Reading a minibinder's interface with 5-formyltetrahydrofolate cyclo-ligase

The surface in question belongs to 5-formyltetrahydrofolate cyclo-ligase from Planctomycetota. It combines several strands, their neighbouring loops, a helix near the start of the chain and the chain's tail, and it presents both nonpolar side chains and polar groups.

The target sequence is: MLYVPIRGEIDPITLASWAISADWDLCIGWGSSRSAVLQPVGVQPEFIAGGTWHRDQCEPDAWDMPVPRAHAPVRTASLTAVIVPGLAFDRRGQRLGRGAGVYDRFLSTLAPHTLRIGVIPDAQLVDALPTEPHDVPMHFVVTEKQVIATASLAP

The starting binder, a 92-residue minibinder, is: MSEREEGFREIRELLRRSGGSSDVEDIEKAIEIFERLVESAEDEDDKERLKFYSGLLKAYIMIIGFYPPEDYEDMRRLYEEIRREIEEWFRR

Co-folded model of the target and the binder:
């Protein structure tokens, strides 16, 4: 599952293009309401045709995230990997979100085999973040300069 | 020799031969063997682990599109860590 980037987020378009070329299904997170957990929805390869997000095909969801109008529900348990945005990550895979717990609730619903990949600008990679008992750490943290494997690689 | 033992032997050789290079053919073959082992596994915990390691290799292939291991030493270290986790699990 990927995201359509908003201001300050790293653009995962190359990952999306790679996934299509490897014959993977492309999924976007969709908030159908502010009380609903994010729903992964499948989207067509044409949505990223020419290596660009076709934002004119999107509508804002309940969290103002761009989501393609043409989408179909996908079972969360079927996800191979989730690309996760945030305001900050640390080297242990802890994440600071924008608040409201949108991704925090979603991450808690993932199957044990589903990979969690945090993507952040390197300048927003920090030494340590506070840990909460129910936090779901990332397996990898990826910046434009480096890739960090966290201690969470074992399921 | 069981199907699991034979599959592991093939995976270990493929991952060693690849060395984590940008030529992903051997890693892709290892992923196919993992997926075959998922289908034949009887234990649900084994299935979850096989899926997880298959996903790790898929994630590695995805990330080297940004960070070619020829240019980034951290990517080769990542690959060796993935290989070590897989090998350690199979020894059980």
């Amino acid at each position: 599952m990927l995201y359509v980037p908003i201001r300050g987020e790293i653009d995962p378009i190359t990952l999306a293009s790679w996934a299509i070329s490897a014959d993977w299904d492309l999924c976007i997170g969709w908030g159908s309401s502010r009380s609903a957990v994010l729903q992964p929805v499948g989207v067509q390869p044409e949505f990223i045709a020419g290596g660009t997000w076709h934002r004119d095909q999107c509508e804002p969801d309940a969290w103002d995230m761009p989501v393609p109008r043409a989408h179909a529900p996908v079972r969360t348990a079927s996800l191979t990997a989730v690309i996760v945005p945030g305001l900050a990550f640390d080297r242990r895979g802890q994440r600071l979100g924008r608040g409201a717990g949108v991704y925090d609730r979603f991450l808690s619903t993932l199957a044990p085999h589903t990979l969690r990949i945090g993507v952040i600008p390197d300048a927003q990679l920090v030494d340590a973040l506070p840990t909460e008992p129910h936090d779901v750490p990332m397996h990898f943290v990826v910046t434009e300069k480096q890739v960090i494997a966290t201690a969470s690689l074992a399921p | 020799m069981s199907e699991r033992e034979e599959g592991f032997r093939e995976i270990r050789e493929l991952l060693r031969r690849s060395g984590g290079s940008s030529d992903v053919e051997d890693i892709e073959k290892a992923i196919e063997i993992f997926e075959r082992l998922v289908e034949s596994a009887e234990d649900e915990d084994d299935k979850e682990r096989l899926k997880f390691y298959s996903g790790l290799l898929k994630a590695y292939i995805m990330i080297i599109g940004f960070y070619p291991p020829e240019d980034y030493e951290d990517m080769r270290r990542l690959y060796e860590e993935i290989r070590r986790e897989i090998e350690e699990w199979f020894r059980r």

All the structures and binding outcomes here come from computation, and none has been measured. The starting binder cannot be placed on the target with confidence. Each round makes substitutions in the incumbent, the best binder so far, and compares the result with it.

Once Asp74Asn is made in the first round, the predicted interaction with the target is strengthened. The binder now has a defined position, with Asn74, in its fourth helix, just brushing target Lys145 and Gln146. Removing a negative charge may make this approach easier, but such light contact does not explain the gain. The variant becomes the incumbent.

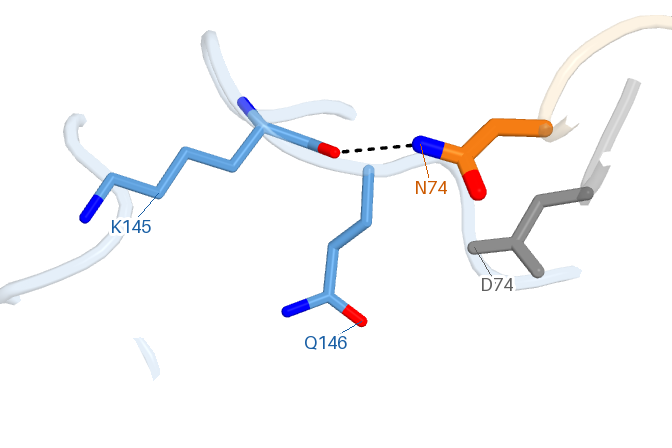
Asp74Asn beside target Lys145 and Gln146, with the old side chain in gray, the new one in orange and the target's residues in blue. Throughout, dashed lines are the polar contacts of just the one model drawn; the text follows the consensus of the predictions, so the two can differ.

What happens to predicted binding with Phe52Arg, Gly55Gln, Ala59Leu and Tyr67Phe is that it falls steeply. In the incumbent's third helix, Phe52 rests against target His113, Leu115, His139 and Leu153, while Gly55 and Ala59 graze Leu115 and its neighbours. Tyr67, in the following loop, hydrogen-bonds to the target backbone at Thr143, Gln146 and Val147. The variant cannot be placed reliably. A charge in a largely nonpolar patch, crowding and the missing tyrosine hydroxyl are all possible causes.

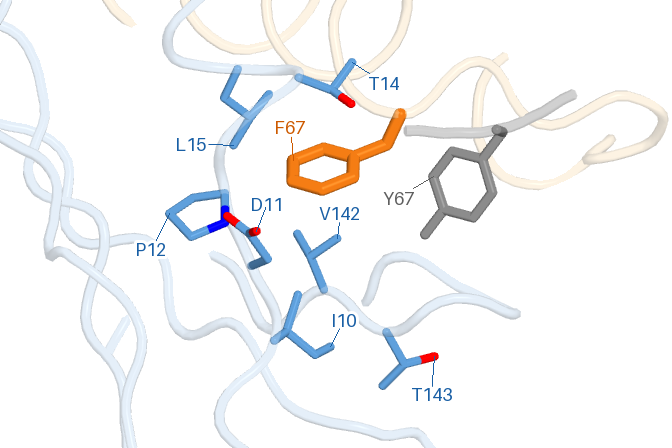
Tyr67Phe, with the variant laid onto the earlier design's pose, near target Thr14, Leu15, Val142 and Thr143.

Modelled binding to the target under Phe66Met is impaired. Phe66, in the binder's third helix, lies against target Leu15 and Val142, and with methionine the binder's position becomes uncertain. Both residues are hydrophobic, so the site probably prefers a broad, rigid ring to a flexible chain.

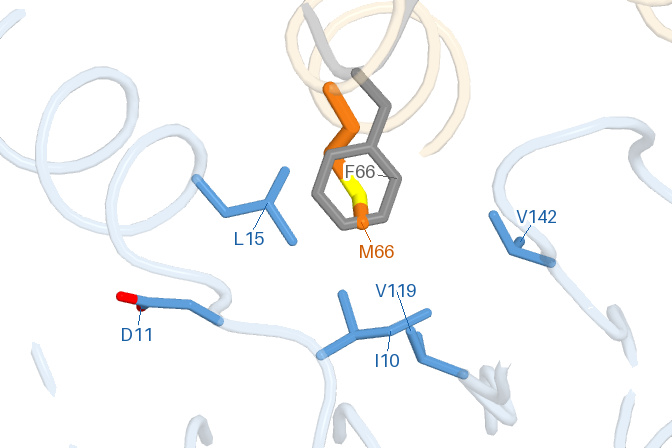
Phe66Met among target Leu15, Val119 and Val142.

Scored against the target, the Gly19Asp variant shows a gain in predicted affinity. Neither residue at this binder loop position makes lasting contact with the target, although binder Tyr67 newly leans on target Thr143. Any effect is presumably indirect, and the contacts do not reveal its cause. Asp19 is carried forward.

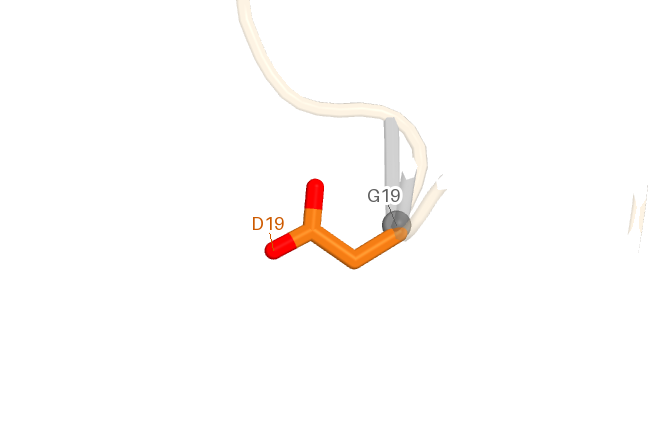
Gly19Asp, with no target residue close enough to be drawn.

Once Leu56Glu, Ala59Gly, Ile63Val and Tyr67Phe are made, the predicted interaction is severely undermined. Binder Leu56 covers target Leu115 and Phe140, Ala59 lightly meets the same area, and Ile63 covers Phe140, Val142 and Val147. The variant, which has no dependable placement, brings a carboxylate to these nonpolar strands, shrinks the side chains at 59 and 63, and drops the hydroxyl at 67. Any of these could contribute.

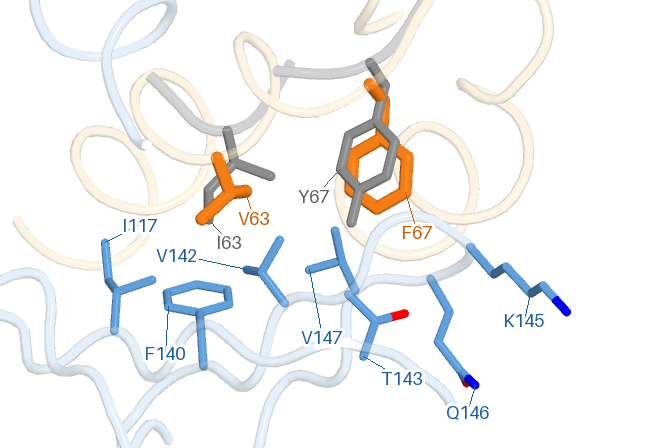
Tyr67Phe and Ile63Val beside target Phe140, Val142, Thr143, Gln146 and Val147.

With Glu48Asp, Phe52Tyr and Ile63Leu, all in the third helix, computed binding goes down. Asp48 keeps the hydrogen bond to target His113, and Tyr52 adds one to the backbone of target Leu153. However, Leu63 loses the contact that isoleucine has with target Phe140, while binder Tyr67 and Met75 come away from target Thr143 and Val147, respectively. The lost packing may outweigh the new bond, and the incumbent stays.

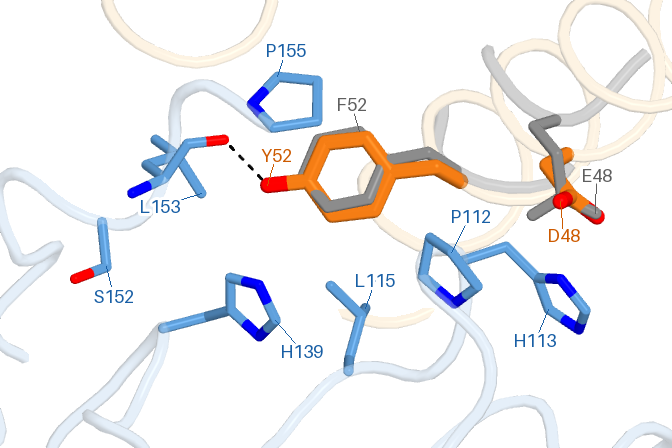
Phe52Tyr and Glu48Asp near target His113, Leu115, His139 and Leu153.

Predicted binding under Lys51Pro, Ile61Val, Asn74Asp and Leu78Ile is badly impaired. In the incumbent, Lys51 lies on target His113, Ile61 on Trp18, and Leu78 on Phe140 and Val147, while Asn74 skims Gln146 and Val147. The variant's position is unresolved. Proline tends to disrupt a helix, and Asp74 reverses the first round's gain, so both are suspects, though the other substitutions cannot be cleared.

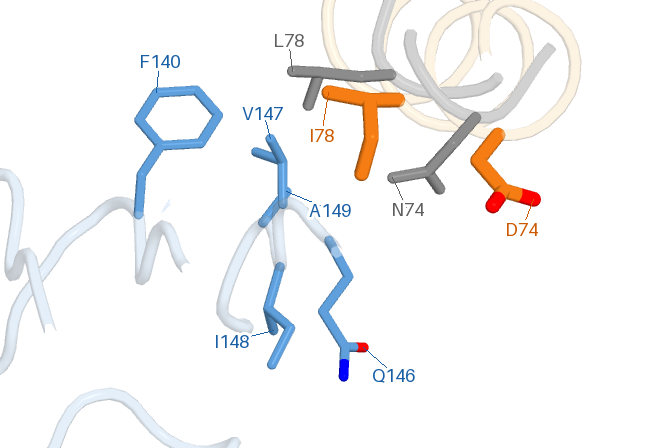
Leu78Ile and Asn74Asp near target Phe140, Gln146 and Val147.

The variant with Lys51Leu, Phe52Tyr, Ala59Val and Phe66Trp shows a large gain in predicted affinity. Leu51 keeps the contact with target His113, and Tyr52 again bonds to the backbone of target Leu153. Val59 sits firmly against target Leu115, Ile117 and Phe140, which alanine only grazes. Trp66 stays on target Leu15, trades Val142 for Val119 and hydrogen-bonds to Thr14, as an indole can and a phenyl ring cannot. Binder Tyr67 loses its bond to target Gln146. Fuller packing and new polar anchors plausibly explain the gain, but the credit belongs to the set, which passes into the incumbent.

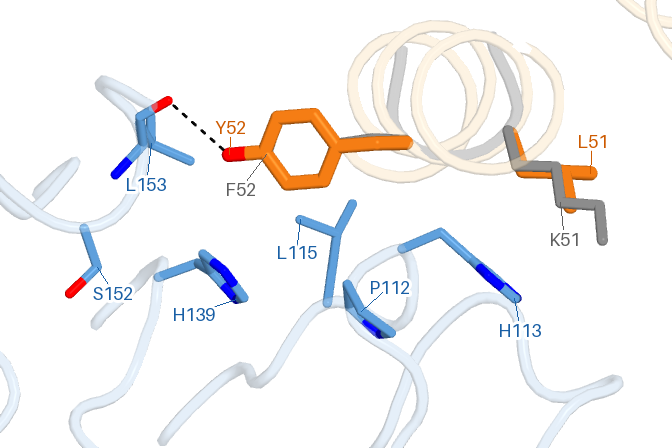
Phe52Tyr and Lys51Leu near target His113, Leu115, His139 and Leu153.

Once Glu48Met, Leu51Ile and Tyr67Leu are made, the modelled interaction is greatly weakened. Glu48 hydrogen-bonds to both the side chain and backbone of target His113, whereas Met48 only brushes that residue and Pro155. Ile51 preserves its His113 contact. Leu67 meets target Val147 but gives up tyrosine's contacts with Val142, Thr143 and Glu144. Binder Tyr52 and Tyr53 gain packing on the target's tail, apparently too little to offset these losses.

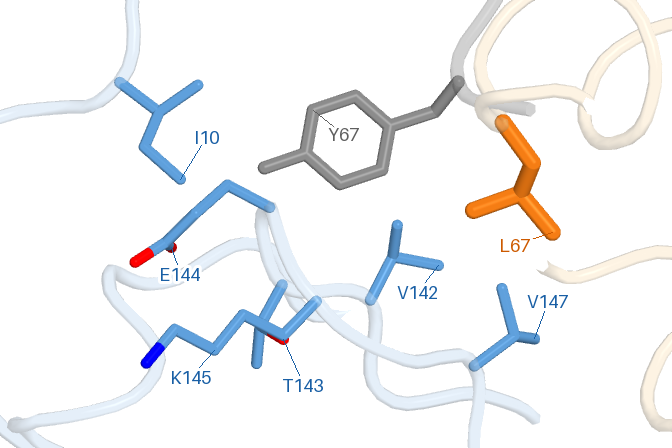
Tyr67Leu beside target Val142, Thr143, Glu144, Lys145 and Val147.

What happens to predicted binding with Asp45Glu, Ile63Leu and Glu85Ile is that it goes up. Binder position 45 stays clear of the target. Leu63 holds target Phe140 and Val147 but releases Val142. In the fourth helix, Ile85 keeps glutamate's contact with target Ala154 and adds Leu153, a natural partner for a nonpolar side chain. Binder Tyr52 regains target His139, while Asn74 loses a bond to the backbone of target Val147. All three substitutions are kept. Ile63Leu and Phe52Tyr have now each appeared in a loss and a gain, which shows why a group's result is a poor verdict on any one member.

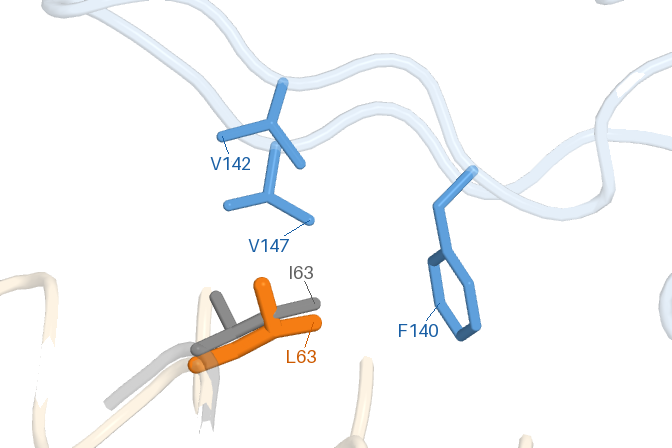
Ile63Leu against target Phe140, Val142 and Val147.

Computed binding under Tyr67Arg is essentially preserved. Tyr67 hydrogen-bonds to the backbone of target Glu144 and Lys145 and lies along the chain as far as Val147, while arginine touches this stretch only lightly. The contacts do not explain why so little changes, though a positive charge near target Glu144 might compensate. The incumbent keeps its tyrosine.

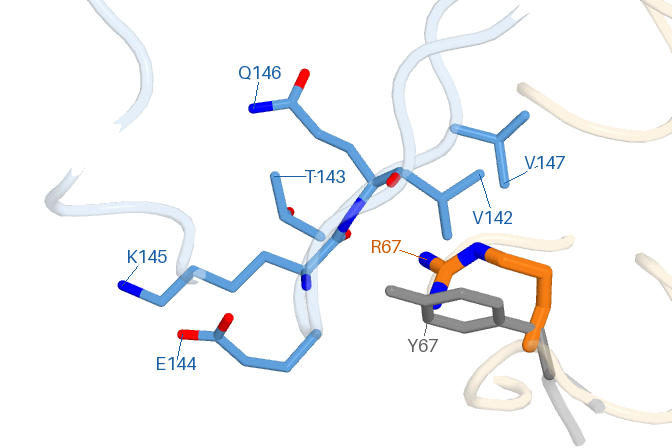
Tyr67Arg beside the target stretch from Val142 to Val147.

Scored against the target, Val24Thr, Glu48Asp and Phe90Leu together give no clear change in predicted affinity. Binder positions 24 and 90 make no lasting contact. The shorter Asp48 loses the backbone bond to target His113 but still hydrogen-bonds to that residue and meets Pro112, while binder Lys58 picks up target Thr80. Either acid seems workable in this setting, and the incumbent stands.

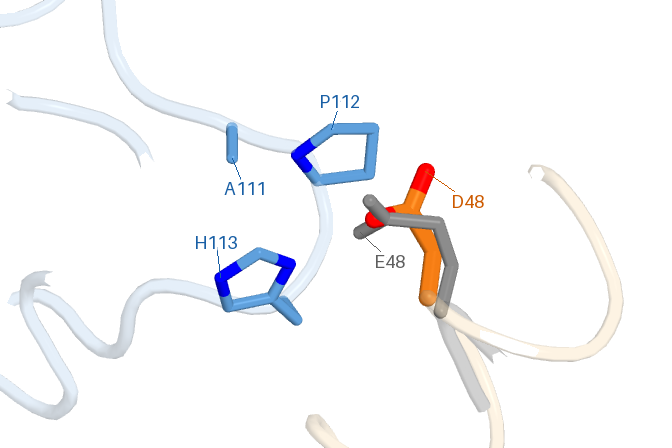
Glu48Asp near target Ala111, Pro112 and His113.

Once Tyr53Phe, Asp71Asn and Phe90Leu are made, the predicted interaction stays much as in the incumbent. Phe53 settles closer against target Pro155, Asn71 in the binder's loop grazes target Lys145, and Leu90 remains off the interface. Binder Asn74 and Leu78 both gain contact with target Val147. These additions bring no evident benefit and the substitutions are not kept.

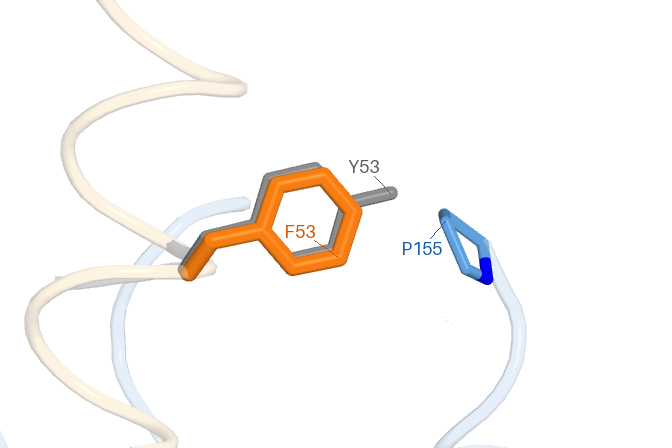
Tyr53Phe beside target Pro155.

With Glu48Met, Arg49Tyr, Tyr52Phe and Leu78Val, modelled binding goes down. Met48 touches target His113 without glutamate's hydrogen bonds. Tyr49 exchanges arginine's contact with target Pro155 for a bond to the Leu153 backbone, a bond that Phe52 can no longer make. Phe52 shifts toward target Phe140, and Val78 leaves Phe140 for Lys145, Gln146 and Val147. The whole binder sits differently, perhaps because the polar anchors at 48 and 52 are gone, so these differences are not purely local.

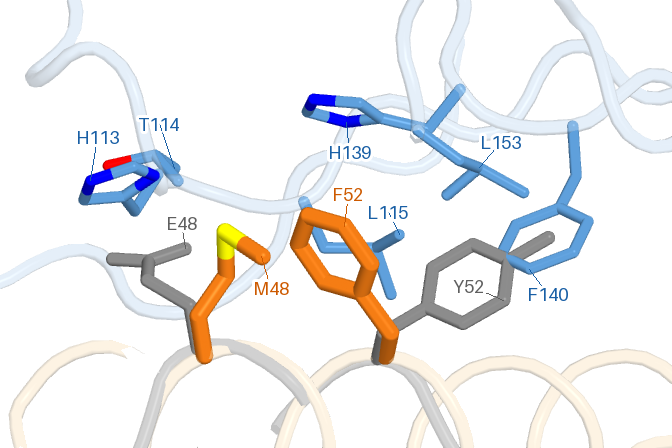
Tyr52Phe and Glu48Met, with the old binder laid onto the new pose, near target His113, Leu115, Phe140 and Leu153.

Predicted binding under Tyr53Phe alone is preserved. Either ring merely skims target Pro155, which suggests that the hydroxyl matters little. Binder Asn74 regains its bond to the target Val147 backbone and Ile85 reaches Pro155, but the incumbent is not displaced.

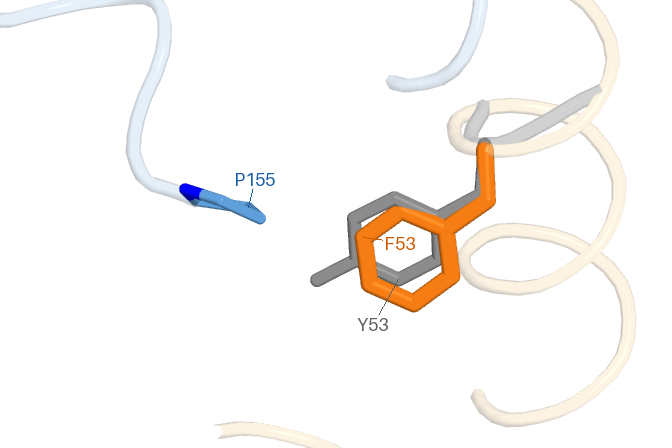
Tyr53Phe on its own, next to target Pro155.

The best design overall is therefore the incumbent from the tenth round, carrying Gly19Asp, Asp45Glu, Lys51Leu, Phe52Tyr, Ala59Val, Ile63Leu, Phe66Trp, Asp74Asn and Glu85Ile. It is predicted to bind far better than the start, with a confidently modelled interface.

Its sequence is: MSEREEGFREIRELLRRSDGSSDVEDIEKAIEIFERLVESAEDEEDKERLLYYSGLLKVYIMLIGWYPPEDYENMRRLYEEIRRIIEEWFRR

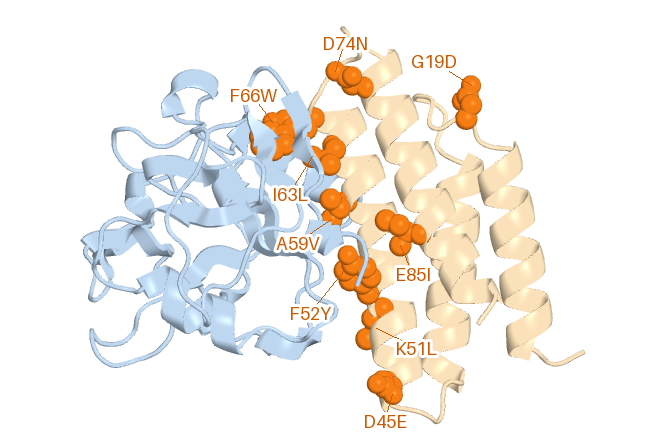
The whole final complex, with the target in pale blue, the binder in pale orange and the side chains that differ from the start as orange spheres.

The predictions favor a binder whose third helix lays nonpolar side chains across the target's strands. Binder Leu56, Val59 and Leu63, helped by Leu78, cover target Leu115, Ile117, Phe140 and Val147. Binder Ile61 and Met62 meet target Trp18, and Ile85 covers the tail at Leu153 and Ala154.

Around this core, they favor side chains that combine packing with hydrogen bonding: an acid at binder position 48 for target His113, tyrosine at 52 for the Leu153 backbone, and a large aromatic at 66, where tryptophan reaches both Thr14 and Leu15. Tyrosine at binder position 67 follows the target's Glu144 loop, though arginine does about as well. Asparagine at 74 and aspartate at 19 each help on their own, for unclear reasons.

The clearest thing to avoid is methionine in place of the ring at 66. The predictions also caution against charges at 52 or 56, shrinking the core, proline at 51, methionine at 48, and phenylalanine or leucine at 67, although each of these appears only alongside other substitutions.